Interviewer: A phenylalanine sits on a helix of our target, a carrier domain-containing protein, amid hydrophobic and acidic neighbours. Facing it is a 93-residue minibinder.

The target sequence is: MADVDMTDVDMADGVVLAEWCDVLDVDAPSADDDFFELGGNSLLAVTLIERIESRLGVEVPLEQFFVDGRLGTLLDSARSAGAR

The starting binder is: SRKMIVAGARAVLVFMMSKVVPQDKAGKLTREVVEEIEEDYKKKNAEVHAEVKEAAPPSDKAMVDRIFDDAKHNNLILLDLIMEKVDAAAANN

Here is the predicted structure of the unmutated complex.
């Protein structure tokens, strides 16, 4: 049985949500929320992505986040990067 | 609208990072390269800022300046941080 299971996906989601809420200072995130529309900026985006990458040990494409800053897309990116 | 103005400013950020990321991945990001990207960014930002401002109704022009000036400030700080990382990596090698 593989040691990697759906618990790793749940942990990735938890890290992304925690850092998103912390960086933007929000309480009730939605998958359709866009980072830059909620008052994010390039420096905060770098902080967010670096924290996620550090905690999950994955690479999240920052350039694509600038194009599509939705939380749902970021969650998908973090899940995909971690699923090796 | 504010959403459209934000989209314009984001397009310039994407332009900037589309130049940084390939050079970084290739291991070719140097202070000189970042300085060239900064100059390209400043030109592109000025062009897009003016274009968005010209297209905006008079009542929105101040908002265009505020959003673009704030984005420019943050983006130049980001480039400075990238240059510092590049300088630090060079010093360690």
């Amino acid at each position: 049985m593989a040691d990697v299971d759906m618990t790793d996906v749940d942990m990735a989601d938890g890290v992304v949500l925690a850092e998103w809420c912390d960086v933007l200072d929000v309480d009730a995130p939605s998958a359709d929320d866009d980072f830059f529309e909620l008052g994010g900026n390039s420096l905060l985006a770098v902080t967010l992505i670096e924290r996620i990458e550090s905690r999950l040990g994955v690479e999240v494409p920052l350039e694509q986040f600038f194009v599509d800053g939705r939380l749902g897309t970021l969650l998908d990116s973090a899940r995909s990067a971690g699923a090796r | 609208s504010r959403k459209m103005i934000v989209a314009g400013a984001r397009a310039v950020l994407v332009f900037m990072m589309s130049k940084v990321v390939p050079q970084d991945k290739a291991g070719k990001l140097t202070r000189e390269v970042v300085e060239e990207i900064e100059e390209d960014y400043k030109k592109k930002n000025a062009e897009v800022h003016a274009e968005v401002k010209e297209a905006a109704p008079p009542s929105d022009k101040a908002m265009v300046d505020r959003i673009f000036d704030d984005a420019k400030h943050n983006n130049l700080i980001l480039l400075d941080l990238i240059m510092e990382k590049v300088d630090a990596a060079a010093a360690n090698n």

How do they meet?

Designer: The binder's first helix lies against that residue, the target's Phe66, while its third helix meets the target around Ser42 and Leu43. All structures and binding changes here are computed, not measured. Each design is made from the incumbent, the best so far, and compared with it. Mutated residues are always the binder's, and the residues they touch are the target's.

Interviewer: Take alanine in place of Val14, which touches Phe66 and Val67, with phenylalanine in place of Met17, which touches Phe66. Does that undermine the incumbent?

Designer: Yes, predicted binding falls, and no reliable pose emerges. Alanine may leave a gap, but the effects cannot be separated.

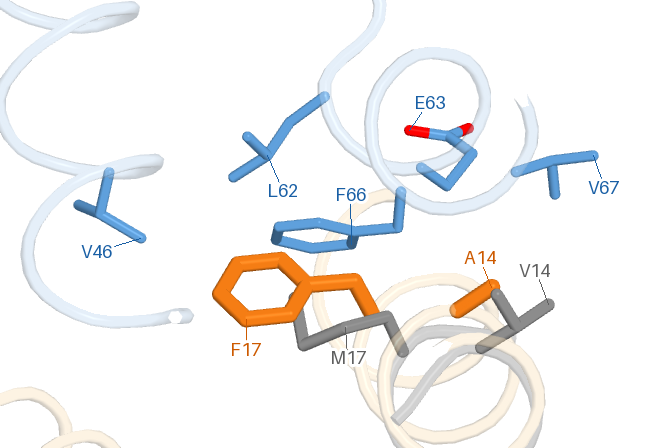
Alanine at 14 and phenylalanine at 17 near Phe66 and Val67, with old side chains gray, new ones orange and target residues blue. Only one of the repeated predictions is pictured each time, with dashes for its possible hydrogen bonds; the text follows the consensus of the predictions, so the two can differ.

Interviewer: Arg2 grazes Glu37, and Asn74 rests against Asn41 and Leu43. How does binding change with threonine in place of Arg2 and leucine in place of Asn74?

Designer: It erodes sharply in the prediction, leaving the binder's placement uncertain. Leucine may suit polar Asn41 poorly, though either mutation could be responsible.

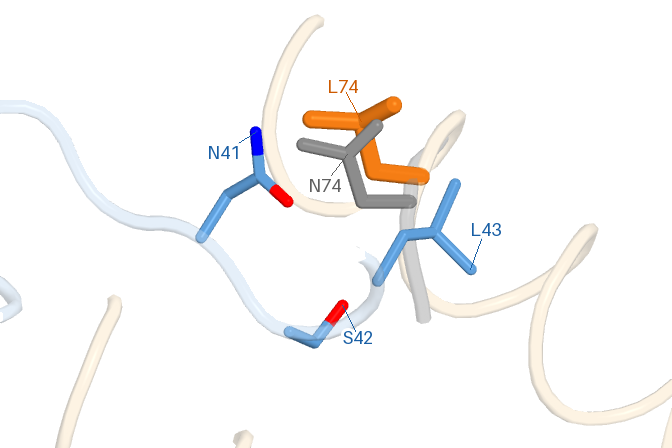
Leucine in place of Asn74, near the target's Asn41, Ser42 and Leu43.

Interviewer: Is binding gained or reduced with histidine in place of Met17, against Phe66?

Designer: Predicted binding is greatly reduced, with no dependable pose. A polar imidazole probably covers that phenyl ring less well than flexible, hydrophobic methionine.

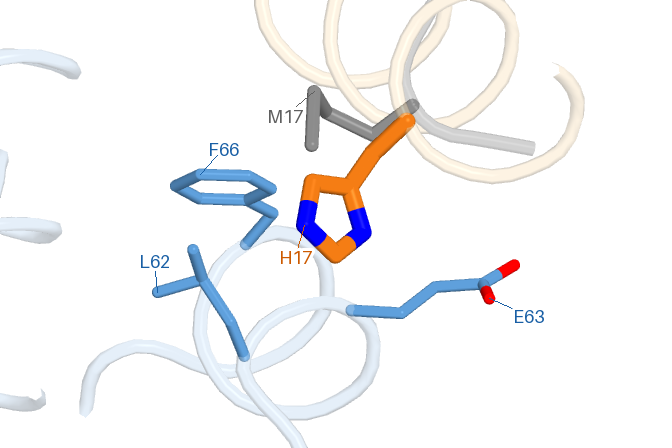
Histidine in place of Met17, near the target's Leu62, Glu63 and Phe66.

Interviewer: Asn75 hydrogen-bonds to Ser42. Is aspartate in its place likely to strengthen binding?

Designer: Yes, that is the prediction, and this becomes the incumbent. The bond to Ser42 remains, and a charged carboxylate may accept it more strongly than an amide of similar size.

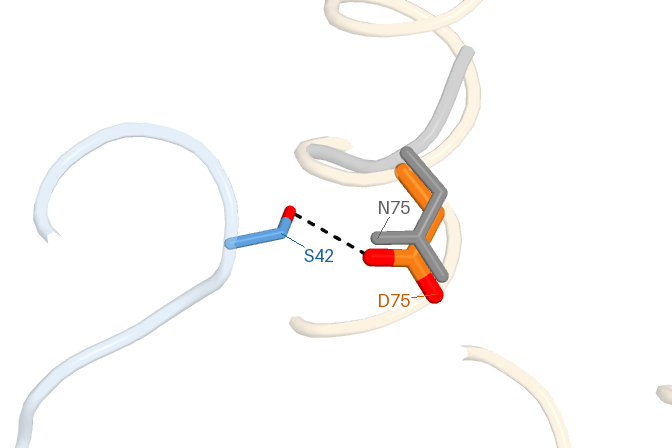
Aspartate in place of Asn75, beside the target's Ser42.

Interviewer: Leu78 leans on Val46. Does glutamate in its place do anything to binding?

Designer: Yes, modelled binding weakens greatly, and the pose is unresolved. Putting a charge against a hydrophobic valine is probably costly.

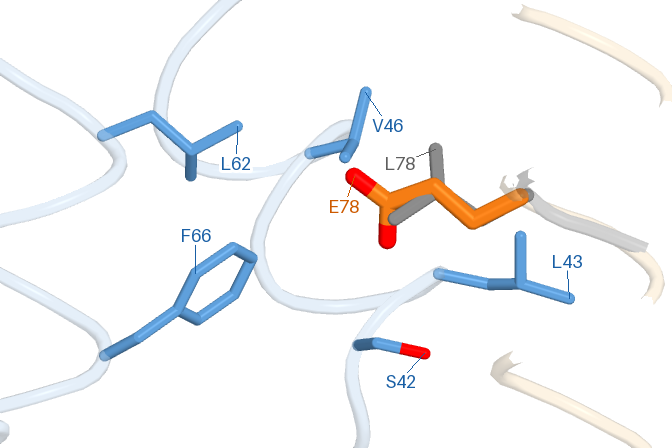
Glutamate in place of Leu78, overlaid on the earlier pose near the target's Leu43, Val46 and Phe66.

Interviewer: Does leucine in place of Val14, against Phe66 and Val67, undermine the incumbent?

Designer: Yes, severely, by the prediction. Leucine touches both residues too, so the contacts don't explain it. Perhaps the space favors a compact side chain.

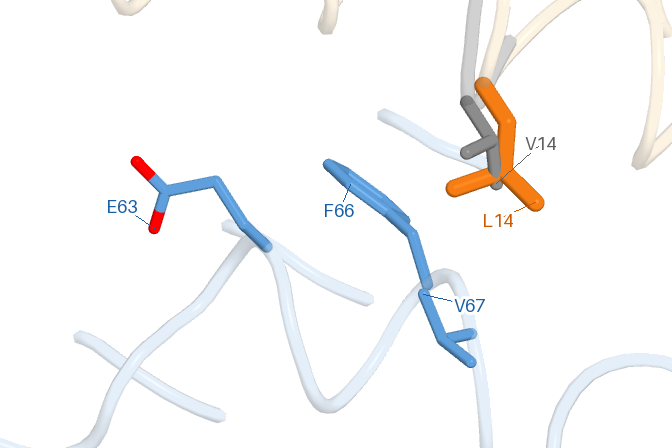
Leucine in place of Val14, near the target's Phe66 and Val67.

Interviewer: How does binding change with leucine in place of Asn74, beside Asn41 and Leu43, plus aspartate in place of Leu78, on Val46?

Designer: It is predicted to erode badly, and no trustworthy pose forms. Swapping polar and hydrophobic character may mismatch both spots, though neither mutation is isolated.

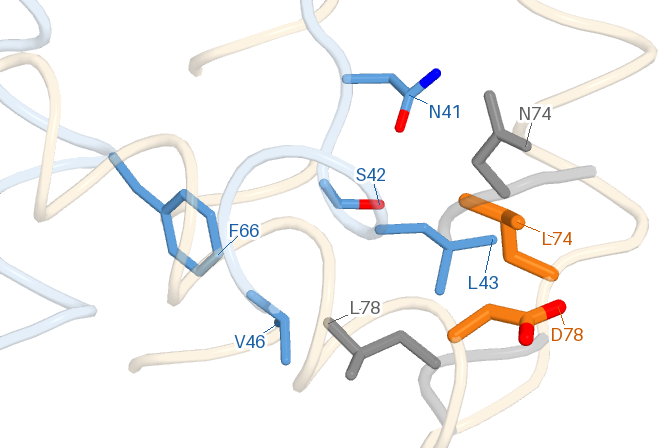
Leucine at 74 and aspartate at 78, overlaid on the earlier pose near the target's Asn41, Leu43 and Val46.

Interviewer: In the incumbent, Arg2 hydrogen-bonds to the backbone of Glu37. Is binding gained or reduced with lysine in its place?

Designer: Reduced, as modelled. Lysine keeps the charge but makes no lasting contact, suggesting that arginine's reach or hydrogen-bonding geometry matters.

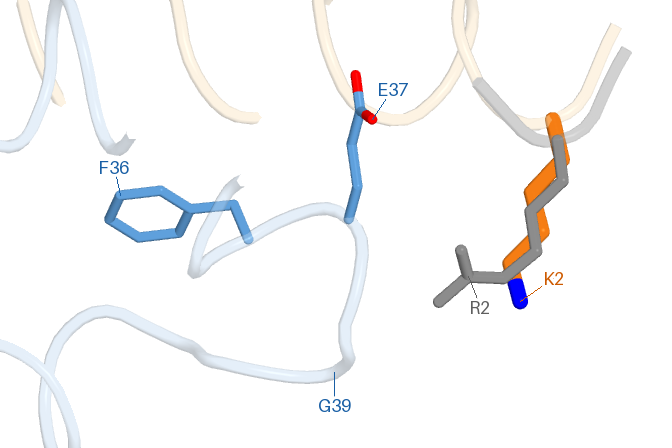
Lysine in place of Arg2, near the target's Phe36, Glu37 and Gly39.

Interviewer: Is tyrosine in place of Met17, on Phe66, likely to strengthen binding?

Designer: Yes, predicted binding improves, and Tyr17 joins Asp75 in the incumbent. Tyrosine keeps Phe66 and also reaches Leu62 and Glu63. Its ring probably covers more surface, while its hydroxyl suits the polar edge.

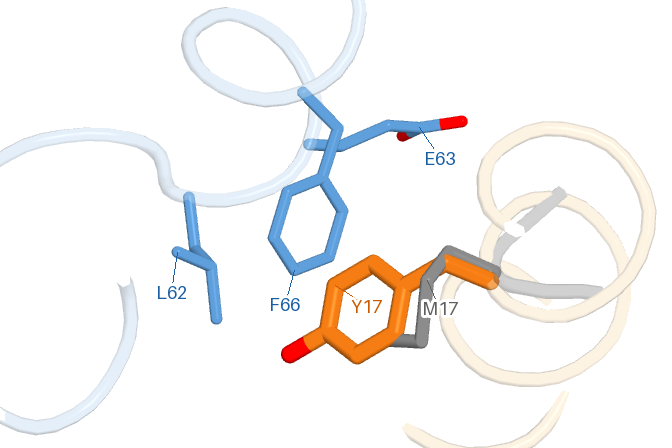
Tyrosine in place of Met17, near the target's Leu62, Glu63 and Phe66.

Interviewer: Does phenylalanine in place of Val14, against Phe66 and Val67, affect binding at all?

Designer: Yes, computed binding is far weaker. The ring touches Val67 but loses Phe66, probably because it is too bulky to sit where valine does.

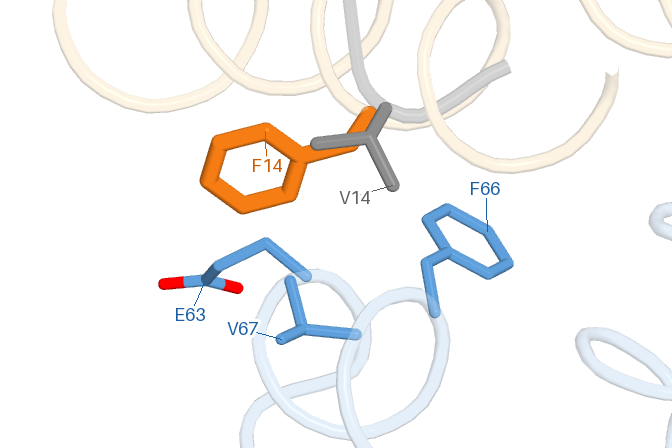
Phenylalanine in place of Val14, near the target's Phe66 and Val67.

Interviewer: Leu13 nestles among Phe36, Ser42 and Phe66. Does phenylalanine in its place undermine the incumbent?

Designer: Yes, the predicted loss is large, with no settled pose. Aromatic neighbours can welcome another ring, but here there may be no room.

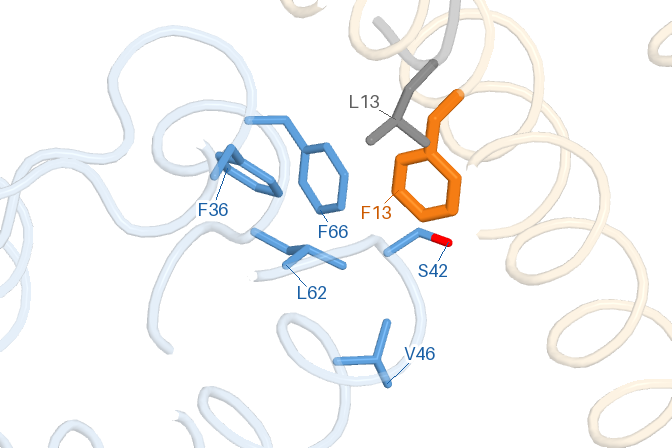
Phenylalanine in place of Leu13, near the target's Phe36, Ser42 and Phe66.

Interviewer: Tyr17 touches Leu62, Glu63 and Phe66, and Ile77 touches Leu43. How does binding change with phenylalanine in place of Tyr17 and leucine in place of Ile77?

Designer: Modelled binding erodes. Leucine still meets Leu43, while phenylalanine keeps Leu62 and Phe66 but loses Glu63. That hints at a role for the hydroxyl, although leucine may share the blame.

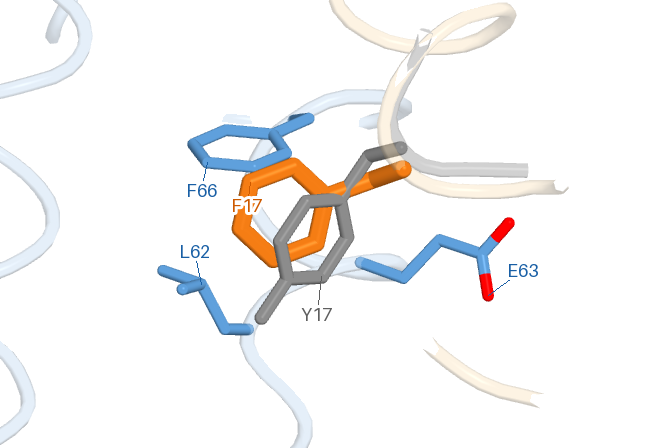
Phenylalanine in place of Tyr17, near the target's Leu62, Glu63 and Phe66.

Interviewer: Is binding gained or reduced with isoleucine in place of both Leu13 and Tyr17, which share Phe66 and reach Phe36 and Leu62 respectively?

Designer: Greatly reduced, in the prediction. Position 13 loses Phe36 and position 17 loses Leu62. The binder's Arg2 and Lys3 also let go of Glu37, and its Val6 leaves Phe36, though its Leu78 gains Ser42 and Leu43. The paired mutations may shift the first helix.

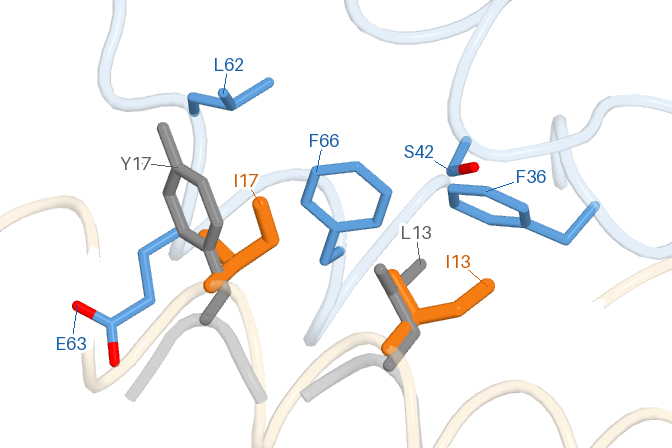
Isoleucine at 13 and 17, near the target's Phe36, Leu62 and Phe66.

Interviewer: Consider tyrosine in place of Lys3, on Glu37, with methionine in place of Leu13, among Phe36, Ser42 and Phe66. Is that likely to strengthen binding?

Designer: No, it is expected to weaken it greatly, and the pose is unreliable. Losing a positive charge near Glu37 or losing leucine's shape could each contribute.

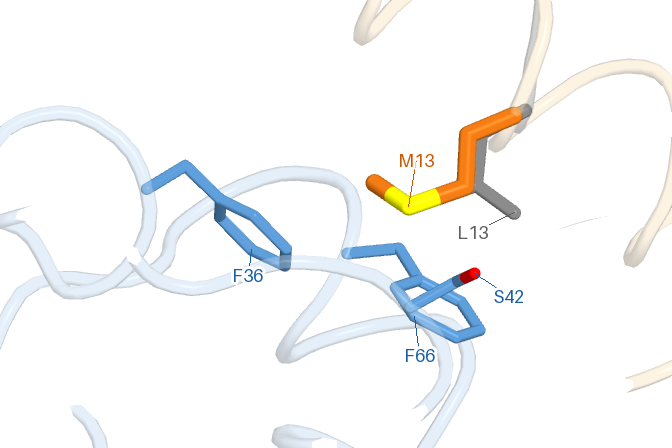
Methionine in place of Leu13, near the target's Phe36, Ser42 and Phe66.

Interviewer: Does anything happen with phenylalanine in place of Tyr17, over Leu62, Glu63 and Phe66, plus asparagine in place of Asp75, bonded to Ser42?

Designer: Yes, predicted binding weakens sharply. Asparagine keeps the hydrogen bond, while phenylalanine again misses Glu63. Giving up both hydroxyl and carboxylate plausibly compounds the cost.

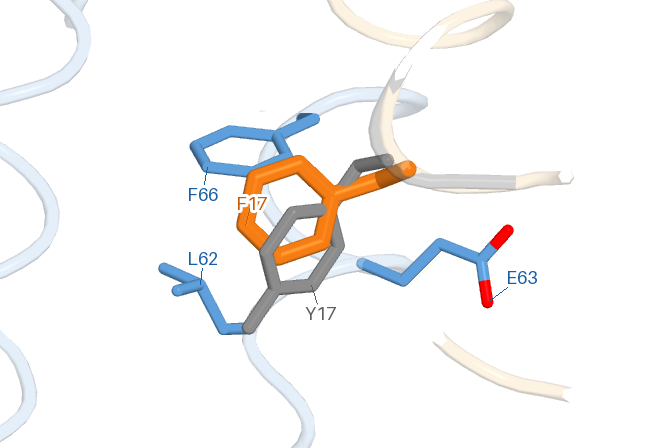
Phenylalanine in place of Tyr17, beside the target's Leu62, Glu63 and Phe66.

Interviewer: Does isoleucine in place of Leu13 alone undermine the fit against Phe36, Ser42 and Phe66?

Designer: Yes, the computed loss is large. Isoleucine retains Ser42 and Phe66 but misses Phe36. It has leucine's volume, so branching closer to the backbone is the likely problem.

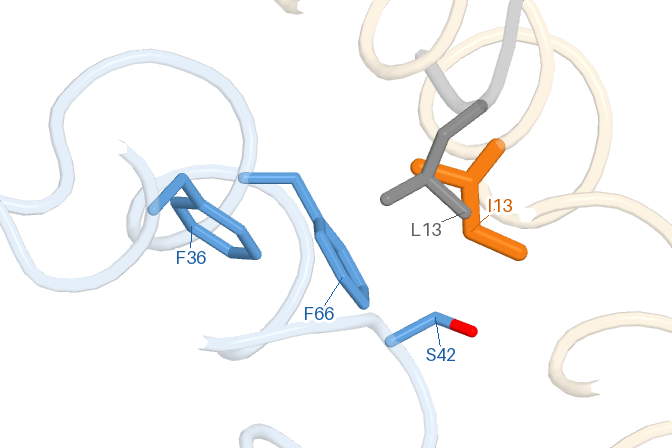
Isoleucine in place of Leu13, near the target's Phe36, Ser42 and Phe66.

Interviewer: Neither Pro22 nor Asp80 touches the target consistently. How does glutamate in place of each change binding?

Designer: It boosts predicted binding, and both enter the incumbent. Neither glutamate makes steady contact, but the binder's Lys85 regains a salt bridge to Glu50 seen in the starting design. Glutamate favors helices more than proline or aspartate does, so the pair may steady the binder.

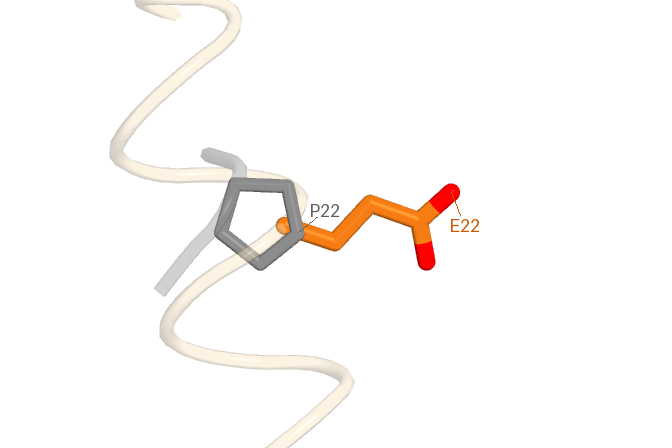
Glutamate in place of Pro22, with no target residue close enough to draw.

Interviewer: Val6 rests on Phe36. Is binding gained or reduced with isoleucine in its place?

Designer: Neither; the prediction is about the same, so valine stays. Isoleucine only brushes Phe36 and Glu37, and its extra carbon seems to add nothing useful.

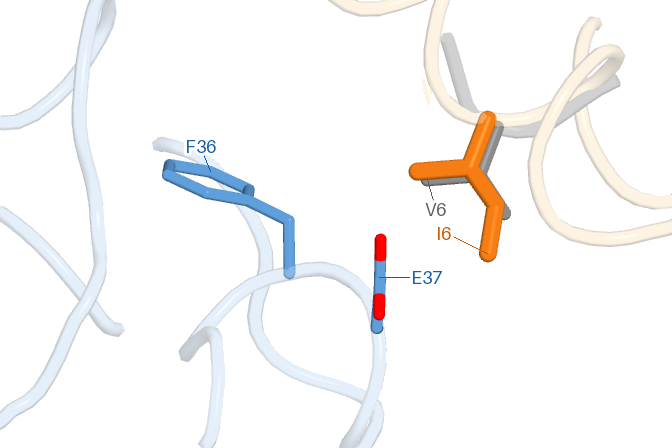
Isoleucine in place of Val6, near the target's Phe36 and Glu37.

Interviewer: Arg10 forms a salt bridge with Asp34, lies against Phe36 and hydrogen-bonds to the backbone of Phe66. Is tyrosine in its place likely to strengthen binding?

Designer: No, modelled binding is far weaker, without a convincing pose. Tyrosine has no positive charge and probably cannot span those partners.

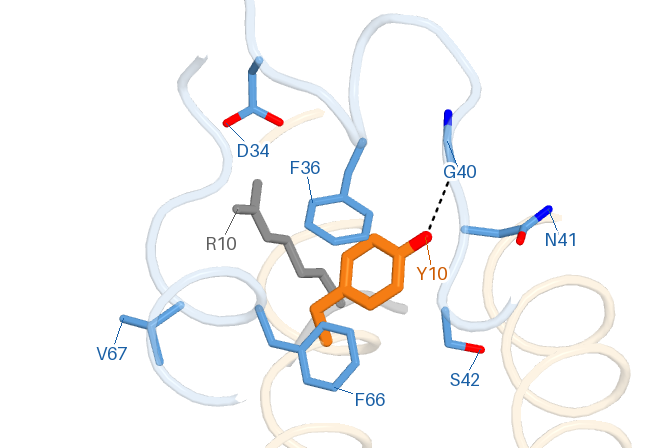
Tyrosine in place of Arg10, near the target's Asp34, Phe36 and Phe66.

Interviewer: Which design comes out best?

Designer: The one carrying Tyr17, Glu22, Asp75 and Glu80. It is predicted to bind far better than the start, with a confidently modelled interface.

Its sequence is: SRKMIVAGARAVLVFMYSKVVEQDKAGKLTREVVEEIEEDYKKKNAEVHAEVKEAAPPSDKAMVDRIFDDAKHNDLILLELIMEKVDAAAANN

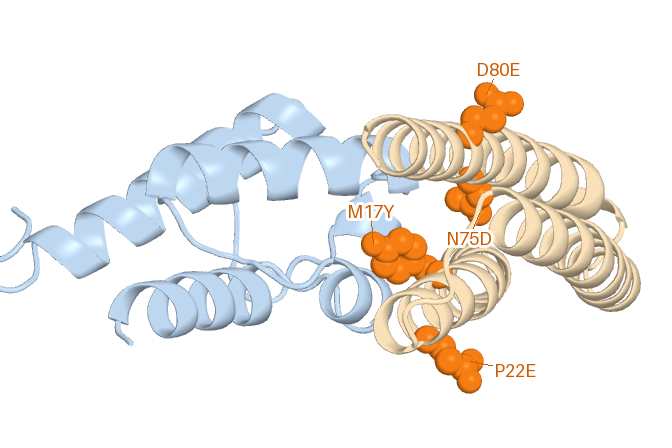
The final complex, with the target pale blue, the binder pale orange and side chains that differ from the start as orange spheres.

Interviewer: What does this target want from a binder?

Designer: The predictions favor closely fitted hydrophobic side chains around the target's Phe36 and Phe66. That means leucine at binder position 13 touching both, compact valine at 14, tyrosine at 17 extending to Leu62 and Glu63, and leucine at 78 against Val46 and Phe66.

Around that core, they favor arginine at 10 for Asp34, arginine at 2 for the backbone of Glu37, and aspartate at 75 for Ser42. The best design also keeps Asn74 beside Asn41 and Lys85 paired with Glu50, and its glutamates at 22 and 80 seem to help indirectly as a pair.

They disfavor extra bulk at 14, a different shape at 13, histidine at 17, tyrosine at 10 and negative charge at 78. Even exchanges among valine, leucine and isoleucine can carry a large predicted cost in the core.